# An antibody Fv against nicotinamide-nucleotide adenylyltransferase

The target, nicotinamide-nucleotide adenylyltransferase from Saccharolobus solfataricus: MSRGLYPGRFQPFHLGHLNVIKWSLERVDELIILVGSSQESHTVTNPFTAGERVEMIRNSLKDVGMDLSRIYIIPMPDILMNNIWAHYVSTYTPKFEVVFARNPLVVRIFKEAGYKVEIPPAFNREKYNSTYIRRLIILNDNWSELVPKPVYKYILEIKGDQRLREIVGTDK

The starting Fv: VH: EVQLVESGPSLVKPSQTLSLTCSVTGDSVSSGAWNWIRKFPGNKLEFMGYILGSGIKYYKPSLKSRISITRDTSKNQYFLQLNSVTAEDTATYYCARVRFGLEEGEELEVYWGQGTSVTVSS VL: DIQMTQTTSSLSASLGDGITISCRASQDIKKYLNWYQQKPDGTVKLLIYYADFLKSGVPSRFSGSGSGTDYSLTISNLEQEDIATYFCQQAYSPNPTFGGGTKLEIK

Predicted complex (target, then binder):
């Protein structure tokens, strides 16, 4: 049995993330989706709570018919002035053998801790980009095609689009 | 652009409590990691502690008995209280915000305030 | 606590020169080391994180290296704006600690 780790912030979860998850599950039997910066919410760069992000991810994977018995979704807070983490991550997660990440710092940290790291392909990263999607939400522009349908529905249901626009209005 | 500005008294008498404010713009103190750091005469820097947006706190063990870090989210400020000060607490005090990224293109972000000088003397 | 040592407290150099600032940790810190620049006006900014990642917006004449207990900041082709005090800081433990600083002057 093999298990991988896929860290991200998922603010929000988008089709690029979904494609990385699909790609990763072709390479391992199980996948841990690590929802990083879990303490962050209600800011321009982190508008959604960890619980909301878990909901978005789970609903999206269910919607595409994925076998959820192969998936762990684990929130992980940041700590302090360090990006550490292989030790903290290994403490709060089931054992894993490979990390799937594109961020160079994340790659370096897990390689230094002795983990195998594979870099997933970029899936249209100009388009599938949380920063770009958050900007479209703020501008009330069309973002529905950039996220899984359950993410679009959920954000509207919780009025997350209004939340983000209100945050921008108070952080001027 | 995240900006942090320290304010408070420049002179405090021994045995009193030092109280400092960090005023934040461009970000919300209700989220993130919010630090206090001081620089002694002779350029020695000391990490003092932090408060997270959630309210969770960490204090350097040697200061734990006399330090308190709090926040006021409605004013977008966080605060340092240091009790029972002595001349050894004379320093420039900085607030700092730390954020790190996990997604492609994100990097470590550390934003420092300009610092405020505090002298402890009678 | 992890002790961070910058044995050189000040350096004097000419425009266009290269310099190296050393930082030693009392134990292996696994490259969890940051470099900060403090300008004379008091402004502090991050230059290098995790030993050798250059922060965006920092000129490429700055570089970091090292592993284990021994780390270095190198500045090539010195410019007037590089007049500052440089601090290393370990980010390995929950209680981060700083080196004593190295003041750079241009003669």
């Amino acid at each position: 049995m093999s298990r991988g780790l896929y860290p991200g912030r998922f603010q929000p979860f988008h089709l690029g993330h979904l494609n990385v998850i699909k790609w990763s599950l072709e390479r391992v039997d199980e996948l841990i989706i690590l929802v990083g910066s879990s303490q962050e919410s209600h800011t321009v760069t982190n508008p959604f709570t960890a619980g909301e992000r878990v909901e978005m991810i789970r609903n999206s994977l269910k919607d595409v018919g994925m076998d959820l018995s192969r998936i762990y979704i684990i929130p992980m807070p940041d700590i302090l002035m360090n990006n550490i983490w292989a030790h903290y991550v290994s403490t709060y997660t089931p054992k894993f053998e490979v990390v799937f990440a594109r961020n160079p710092l994340v790659v370096r940290i897990f390689k230094e801790a002795g983990y195998k790291v594979e870099i997933p392909p970029a899936f249209n990263r100009e388009k599938y980009n949380s920063t770009y999607i958050r900007r479209l939400i703020i501008l009330n522009d069309n973002w529905s095609e950039l996220v899984p349908k359950p993410v679009y529905k959920y954000i509207l249901e919780i009025k997350g689009d209004q939340r983000l626009r209100e945050i921008v209005g108070t952080d001027k | 652009e995240v900006q942090l500005v320290e304010s408070g008294p420049s002179l405090v008498k021994p045995s009193q409590t030092l109280s400092l404010t960090c005023s934040v713009t461009g970000d919300s103190v209700s989220s993130g990691a919010w630090n206090w750091i001081r620089k002694f005469p002779g350029n020695k820097l000391e990490f003092m502690g932090y408060i997270l947006g959630s309210g969770i706190k960490y204090y350097k063990p040697s200061l734990k008995s006399r330090i308190s870090i709090t926040r006021d989210t409605s004013k977008n400020q966080y605060f340092l209280q240091l009790n029972s000060v002595t001349a050894e607490d004379t320093a420039t005090y900085y607030c700092a915000r730390v954020r790190f990224g996990l997604e492609e293109g994100e990097e470590l972000e550390v934003y420092w305030g300009q610092g405020t000088s505090v002298t402890v003397s009678s | 606590d992890i002790q961070m040592t910058q044995t050189t407290s000040s350096l004097s150099a000419s425009l266009g020169d290269g310099i190296t600032i050393s930082c030693r940790a009392s134990q292996d810190i696994k490259k969890y080391l940051n470099w900060y620049q403090q300008k004379p006006d008091g402004t502090v900014k991050l230059l290098i994180y995790y030993a050798d990642f250059l922060k965006s917006g920092v000129p490429s004449r700055f570089s970091g290296s090292g592993s284990g207990t021994d780390y270095s900041l190198t500045i090539s082709n010195l410019e007037q704006e590089d007049i500052a005090t440089y601090f290393c800081q370990q980010a390995y433990s929950p209680n981060p600690t700083f080196g004593g600083g190295t003041k750079l002057e241009i003669k």

Heavy-chain CDR-H3 reached a polar region of the target around G8, R9, F10 and H17, flanked by R102 and R125. Light-chain CDR-L2 lay against the target helix bearing L105, R108, I109 and E112, while both chains met the stretch from D78 to W85. Numbering is sequential along each chain.

All structures were predicted, and every effect on binding was judged from the modelled interface, without measurement. Each trial was compared with the parent, the best design up to that point.

## Trial 1: light-chain D52E

Light-chain D52E, in CDR-L2, underperformed in silico. Both acids formed a salt bridge with target R108, but the longer glutamate also came near target E112. Repulsion between these carboxylates probably explained the loss.

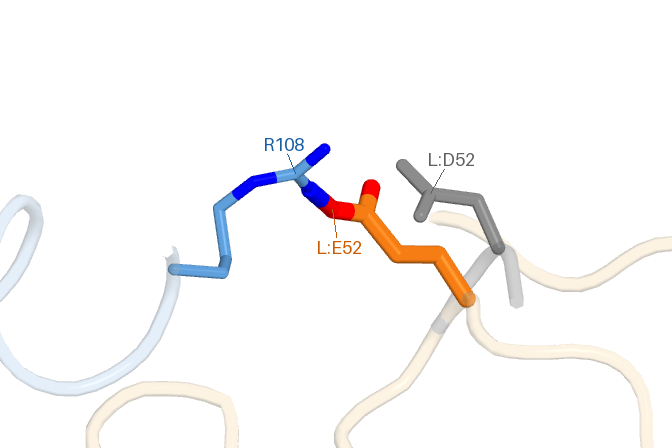
Light-chain D52E beside target R108, with the old side chain gray, the new one orange and target residues blue. Throughout, dashed lines are the polar contacts of just the one model drawn; the discussion ignores those that don't recur across predictions.

## Trial 2: light-chain Y32R and S93N

Light-chain Y32R in CDR-L1 and S93N in CDR-L3 gave a design expected to be a stronger binder, and both were carried forward. Tyrosine had rested against target I84, whereas arginine formed a salt bridge with E112. Position 93 remained peripheral, brushing target N83 as well as N82. The new charge pair may have helped, but the mutations came together, and heavy-chain contacts also changed: R99 gained a hydrogen bond to target T45, and R97 lost its salt bridge with target E40.

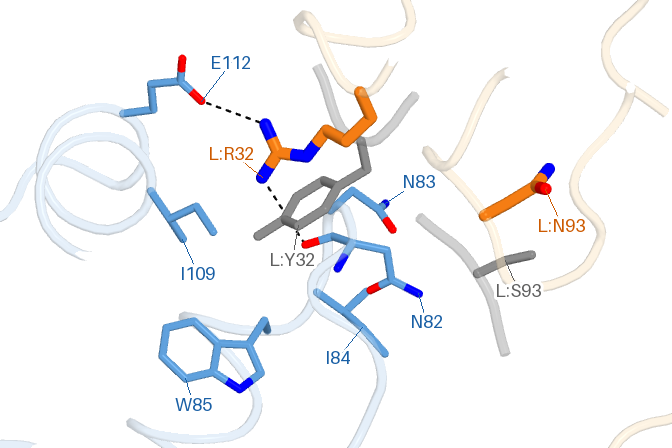
Light-chain Y32R and S93N with target N82, N83, I84 and E112.

## Trial 3: heavy-chain S30N and G53L

With heavy-chain S30N in CDR-H1 and G53L in CDR-H2, the design underperformed badly in silico. Position 30 lost its faint contact with target E40. Leucine lay against target Q39, which glycine had only grazed, while heavy-chain S54 lost that contact. A bulky replacement for glycine may have strained the loop, though neither mutation was tested alone.

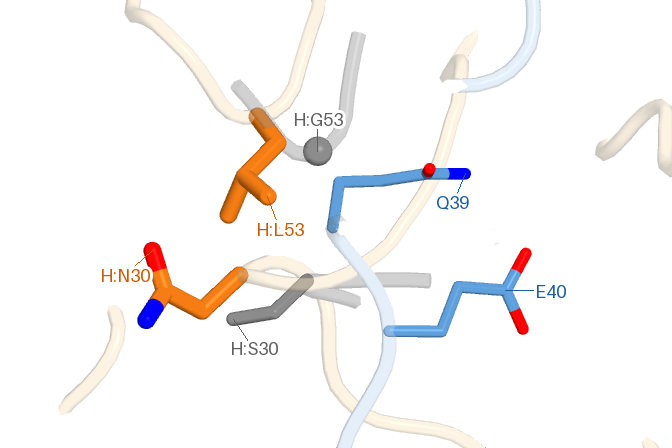
Heavy-chain G53L and S30N near target Q39 and E40, with the old binder laid onto the new pose.

## Trial 4: light-chain P94N

Light-chain P94N, in CDR-L3, outperformed the parent in silico and was retained. Proline had only skimmed target N82, whereas asparagine hydrogen-bonded to it. Light-chain R32 also settled against target N83. An amide can both donate and accept hydrogen bonds, which plausibly suited this asparagine-bearing loop.

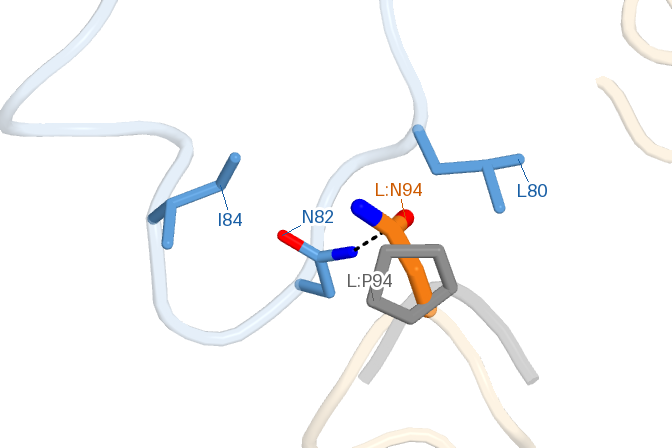
Light-chain P94N with target L80, N82 and I84.

## Trial 5: heavy-chain E104D and light-chain N93T

A weaker binder was expected from heavy-chain E104D in CDR-H3 combined with light-chain N93T. The shorter acid kept the salt bridges with target R102 and R125. Threonine gave up a marginal contact with target N83, and light-chain R32 lost its contact with N82. These small differences did not clearly explain the result.

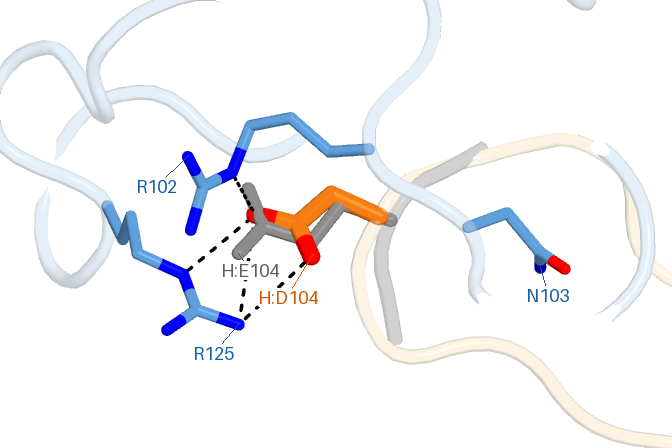
Heavy-chain E104D with target R102, N103 and R125.

## Trial 6: heavy-chain S30T and light-chain K31H

Heavy-chain S30T with light-chain K31H, both in first CDRs, matched the parent in silico and was not kept. Threonine stayed at the fringe, near target Q39, E40 and T43. Histidine removed a positive charge close to target R108 and hydrogen-bonded to E112, yet this apparently tidier chemistry brought the pair no net gain.

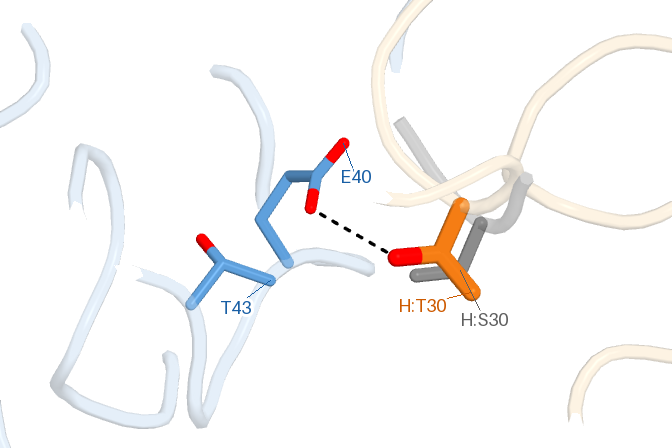
Heavy-chain S30T near target E40 and T43.

## Trial 7: heavy-chain F100K

Heavy-chain F100K, in CDR-H3, was expected to be a weaker binder. Phenylalanine had nestled against target L80, M81 and W85, and lysine exchanged this for a hydrogen bond to the I79 backbone. Light-chain Y92 and N94 also lost hydrogen bonds to target N83 and N82. A flexible, charged side chain was probably a poor substitute for a ring on this hydrophobic patch.

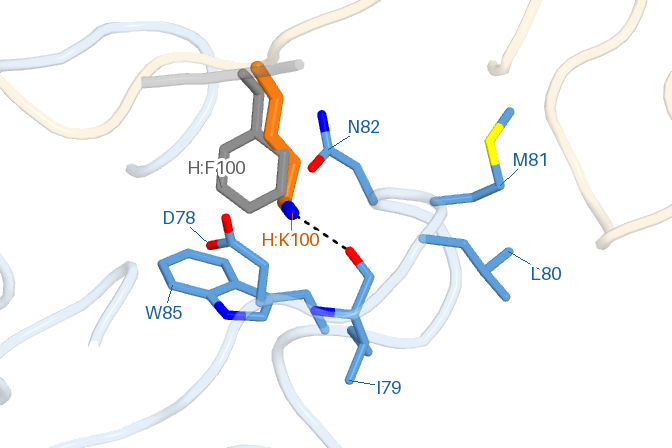
Heavy-chain F100K with target I79, L80, M81 and W85.

## Trial 8: heavy-chain F100M and light-chain K30E

Pairing heavy-chain F100M with light-chain K30E in CDR-L1 gave a design expected to be a much weaker binder. Methionine kept the contact with target W85 but lost L80 and M81. Light-chain K30 had lain against target E112, which the like-charged glutamate only grazed, and the Fv moved on the target. Loss of the ring, the charge reversal or both could have been responsible.

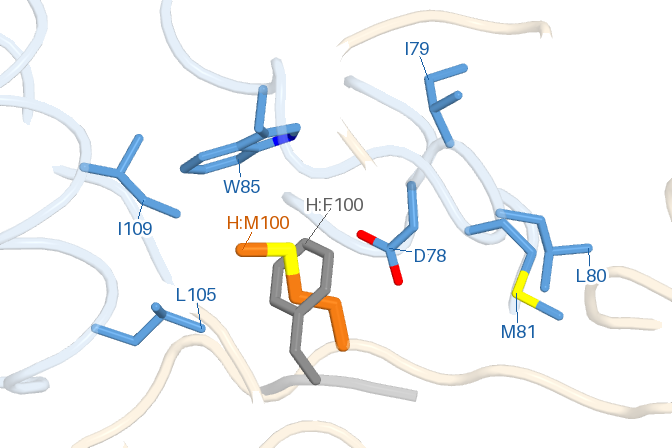
Heavy-chain F100M with target L80, M81 and W85.

## Trial 9: heavy-chain Y50I and light-chain F53Y

Heavy-chain Y50I in CDR-H2 and light-chain F53Y in CDR-L2 together underperformed by a wide margin in silico. The original rings had covered target L80 and target P104, L105 and R108, respectively. Neither replacement held a lasting contact, and the binding orientation changed. Isoleucine may have lacked the reach, or the added hydroxyl may have suited a largely nonpolar surface poorly.

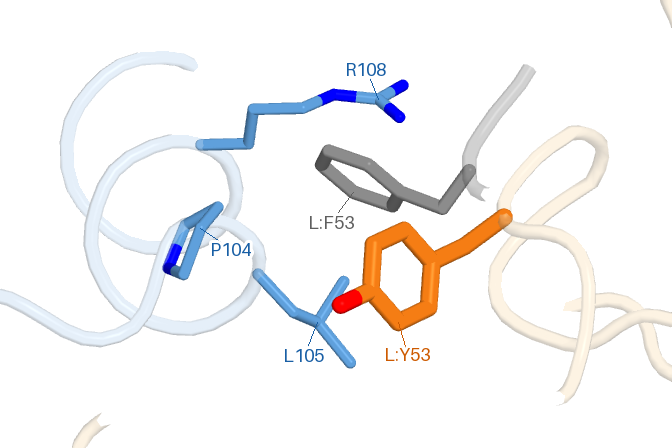
Light-chain F53Y with target P104, L105 and R108.

## Trial 10: heavy-chain R99K

The conservative CDR-H3 mutation, heavy-chain R99K, underperformed in silico. Lysine preserved arginine's hydrogen bond to target T45 and added a salt bridge with E40, so the contacts did not account for the decline.

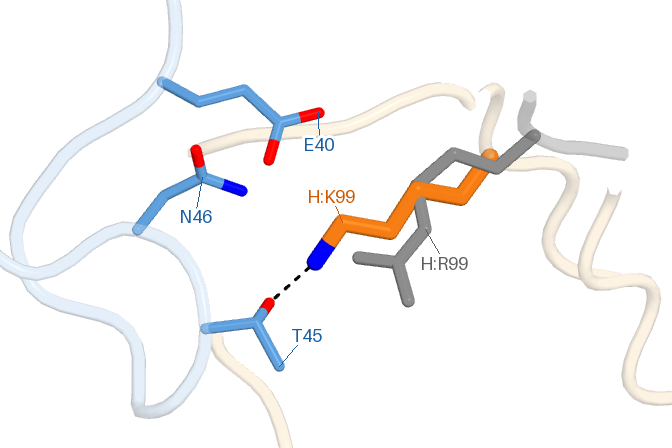
Heavy-chain R99K with target E40, T45 and N46.

## Trial 11: heavy-chain E103Q and light-chain Y50R

A far weaker binder was expected when heavy-chain E103Q in CDR-H3 accompanied light-chain Y50R in CDR-L2. The complex could not be modelled reliably, leaving the new contacts unknown. In the parent, E103 had hydrogen-bonded to target H17 and the backbone of R9 and F10, while Y50 had covered L105, R108 and I109. Removing a charge suited to backbone NH groups, or placing arginine beside target R108, could each have been costly.

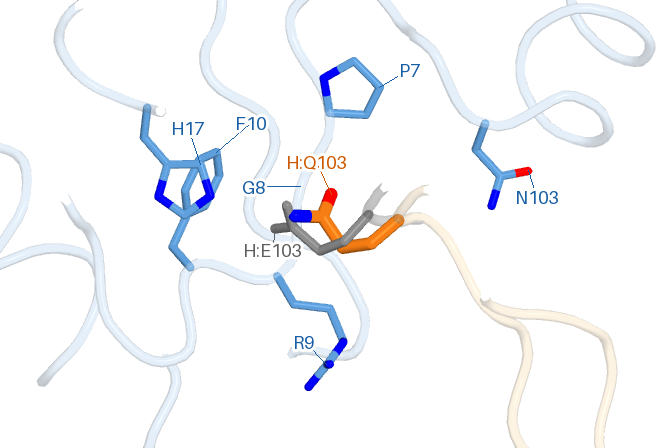
Heavy-chain E103Q with target G8, R9, F10 and H17.

## Trial 12: heavy-chain R99E and E103S

Heavy-chain R99E and E103S, both in CDR-H3, severely underperformed in silico. Position 99 lost its bond to target T45 and brought a negative charge near E40. Serine at 103 still bonded to the target R9 backbone but no longer reached F10 or H17. Repulsion and a thinner hydrogen-bond network were both plausible causes.

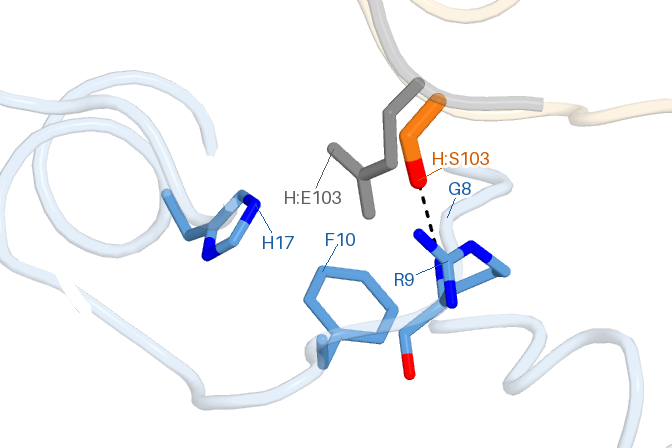
Heavy-chain E103S with target G8, R9, F10 and H17.

## Trial 13: heavy-chain F100W and light-chain R32W

Heavy-chain F100W with light-chain R32W outperformed the parent in silico, and both were carried forward. Heavy-chain W100 lay against target M81 and L105, where phenylalanine had met L80, M81 and W85. Light-chain W32 surrendered the salt bridge with target E112, kept N82 and N83, and added M81 and I109. The large rings spanned the target's loop and helix, perhaps burying enough nonpolar surface to outweigh the lost charge pair. Their separate contributions were not resolved.

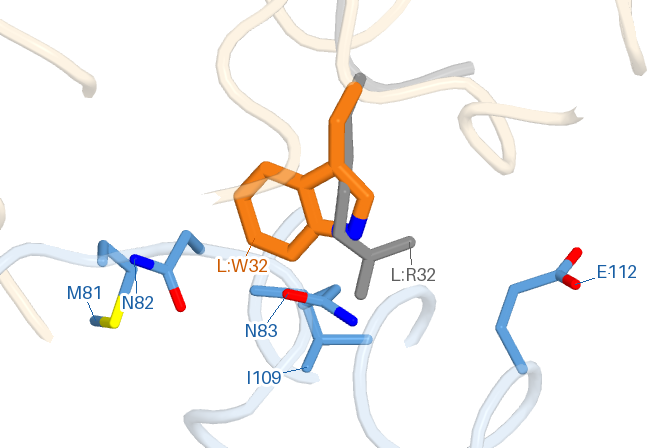
Light-chain R32W with target M81, N82, N83, I109 and E112.

## Trial 14: heavy-chain S31A

Heavy-chain S31A, in CDR-H1, made no appreciable difference in silico, so the parent stood. Alanine still touched target E40 but could not reproduce serine's hydrogen bond, suggesting that this bond contributed little.

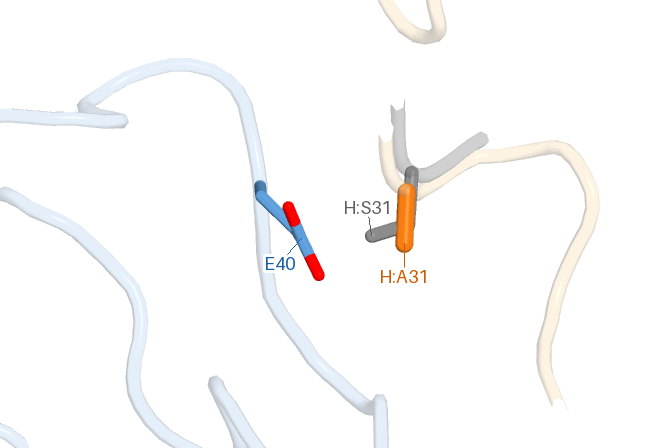
Heavy-chain S31A beside target E40.

## Trial 15: heavy-chain S31H and E103Y

The design carrying heavy-chain S31H and E103Y was expected to be a weaker binder. Histidine touched target E40 without serine's hydrogen bond. Tyrosine spread across target P7, G8, R9, G36 and W85, but lost the bonds to H17 and the R9 and F10 backbone, and the Fv was repositioned. Because alanine had been tolerated at 31, losing glutamate was the likelier cause, although histidine's bulk could also have mattered.

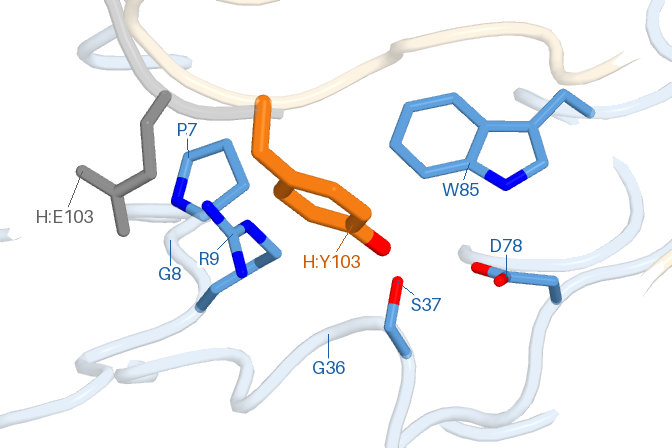
Heavy-chain E103Y with target P7, G8, R9, G36 and W85.

## Trial 16: heavy-chain L52H and light-chain W32L

Heavy-chain L52H in CDR-H2, together with light-chain W32L, underperformed in silico. Histidine rested against target D78, where leucine had only skirted D78 to L80. Light-chain L32 retained target N82, N83 and I109 but lost M81, and light-chain F53 lost target L105. The smaller side chain at 32 may have filled the space less well, though its effect was not isolated.

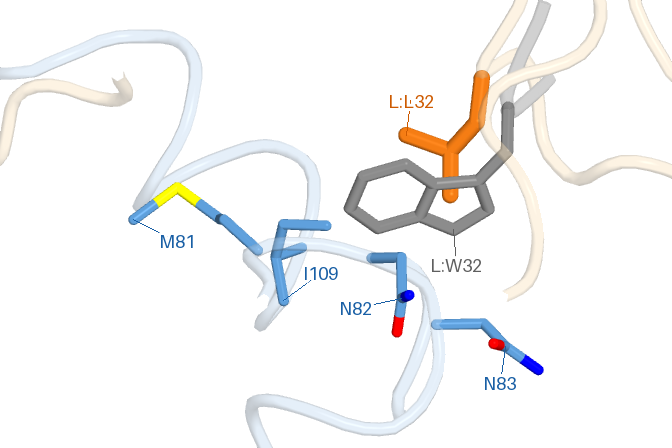
Light-chain W32L with target M81, N82, N83 and I109.

## Trial 17: heavy-chain R99S and light-chain Y92F

Heavy-chain R99S with light-chain Y92F in CDR-L3 performed on a par with the parent in silico, and neither was adopted. Serine let go of target T45. Phenylalanine kept the ring contact and backbone hydrogen bond with target N83, and light-chain W32 gained a bond to N83 as the hydroxyl's disappeared. Neither the arginine nor the hydroxyl appeared essential in this combination.

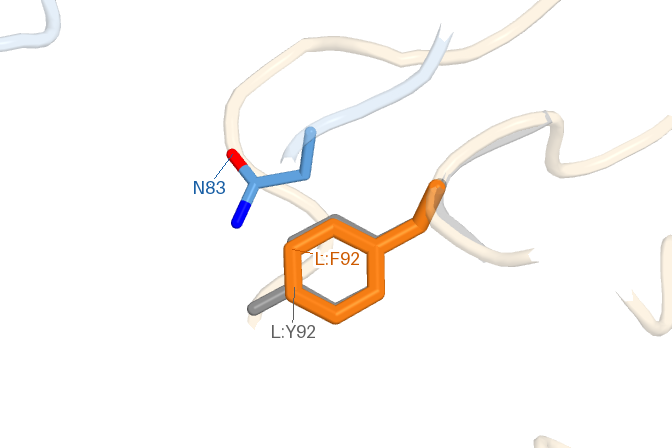
Light-chain Y92F beside target N83.

## The final design

The best design came from trial 13 and carried heavy-chain F100W with light-chain Y32W, S93N and P94N. It far outperformed the starting Fv in silico, with a confidently modelled interface.

Its sequence: VH: EVQLVESGPSLVKPSQTLSLTCSVTGDSVSSGAWNWIRKFPGNKLEFMGYILGSGIKYYKPSLKSRISITRDTSKNQYFLQLNSVTAEDTATYYCARVRWGLEEGEELEVYWGQGTSVTVSS VL: DIQMTQTTSSLSASLGDGITISCRASQDIKKWLNWYQQKPDGTVKLLIYYADFLKSGVPSRFSGSGSGTDYSLTISNLEQEDIATYFCQQAYNNNPTFGGGTKLEIK

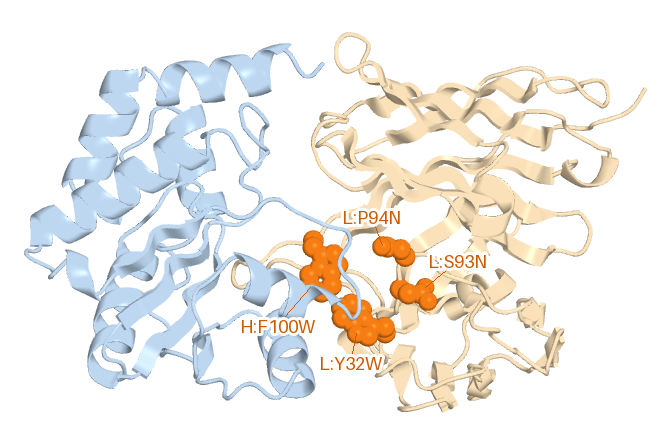
The final complex, with the target pale blue, the binder pale orange and side chains that differ from the start as orange spheres.

## What the target wants from a binder

The predictions favored acidic side chains in CDR-H3: heavy-chain E103 against target H17 and the R9 and F10 backbone, E104 between R102 and R125, and the untested E106 beside R9. Every design replacing E103 fared worse, though each carried a second mutation.

Aromatic rings were favored over the target's nonpolar surfaces: tryptophans at heavy-chain 100 and light-chain 32 around M81, L105 and I109, heavy-chain Y50 on L80, and light-chain Y50 and F53 along the helix. This evidence came mostly from paired mutations. Single mutations supported asparagine at light-chain 94, facing target N82, and the short aspartate at light-chain 52, facing R108.

The predictions disfavored lysine at heavy-chain 99 or 100 and, less certainly, acids near target E40 or E112 and bulk at heavy-chain 53. Additional polar contacts did not reliably improve predicted binding, and the hydrogen bonds to target E40 and T45 appeared dispensable.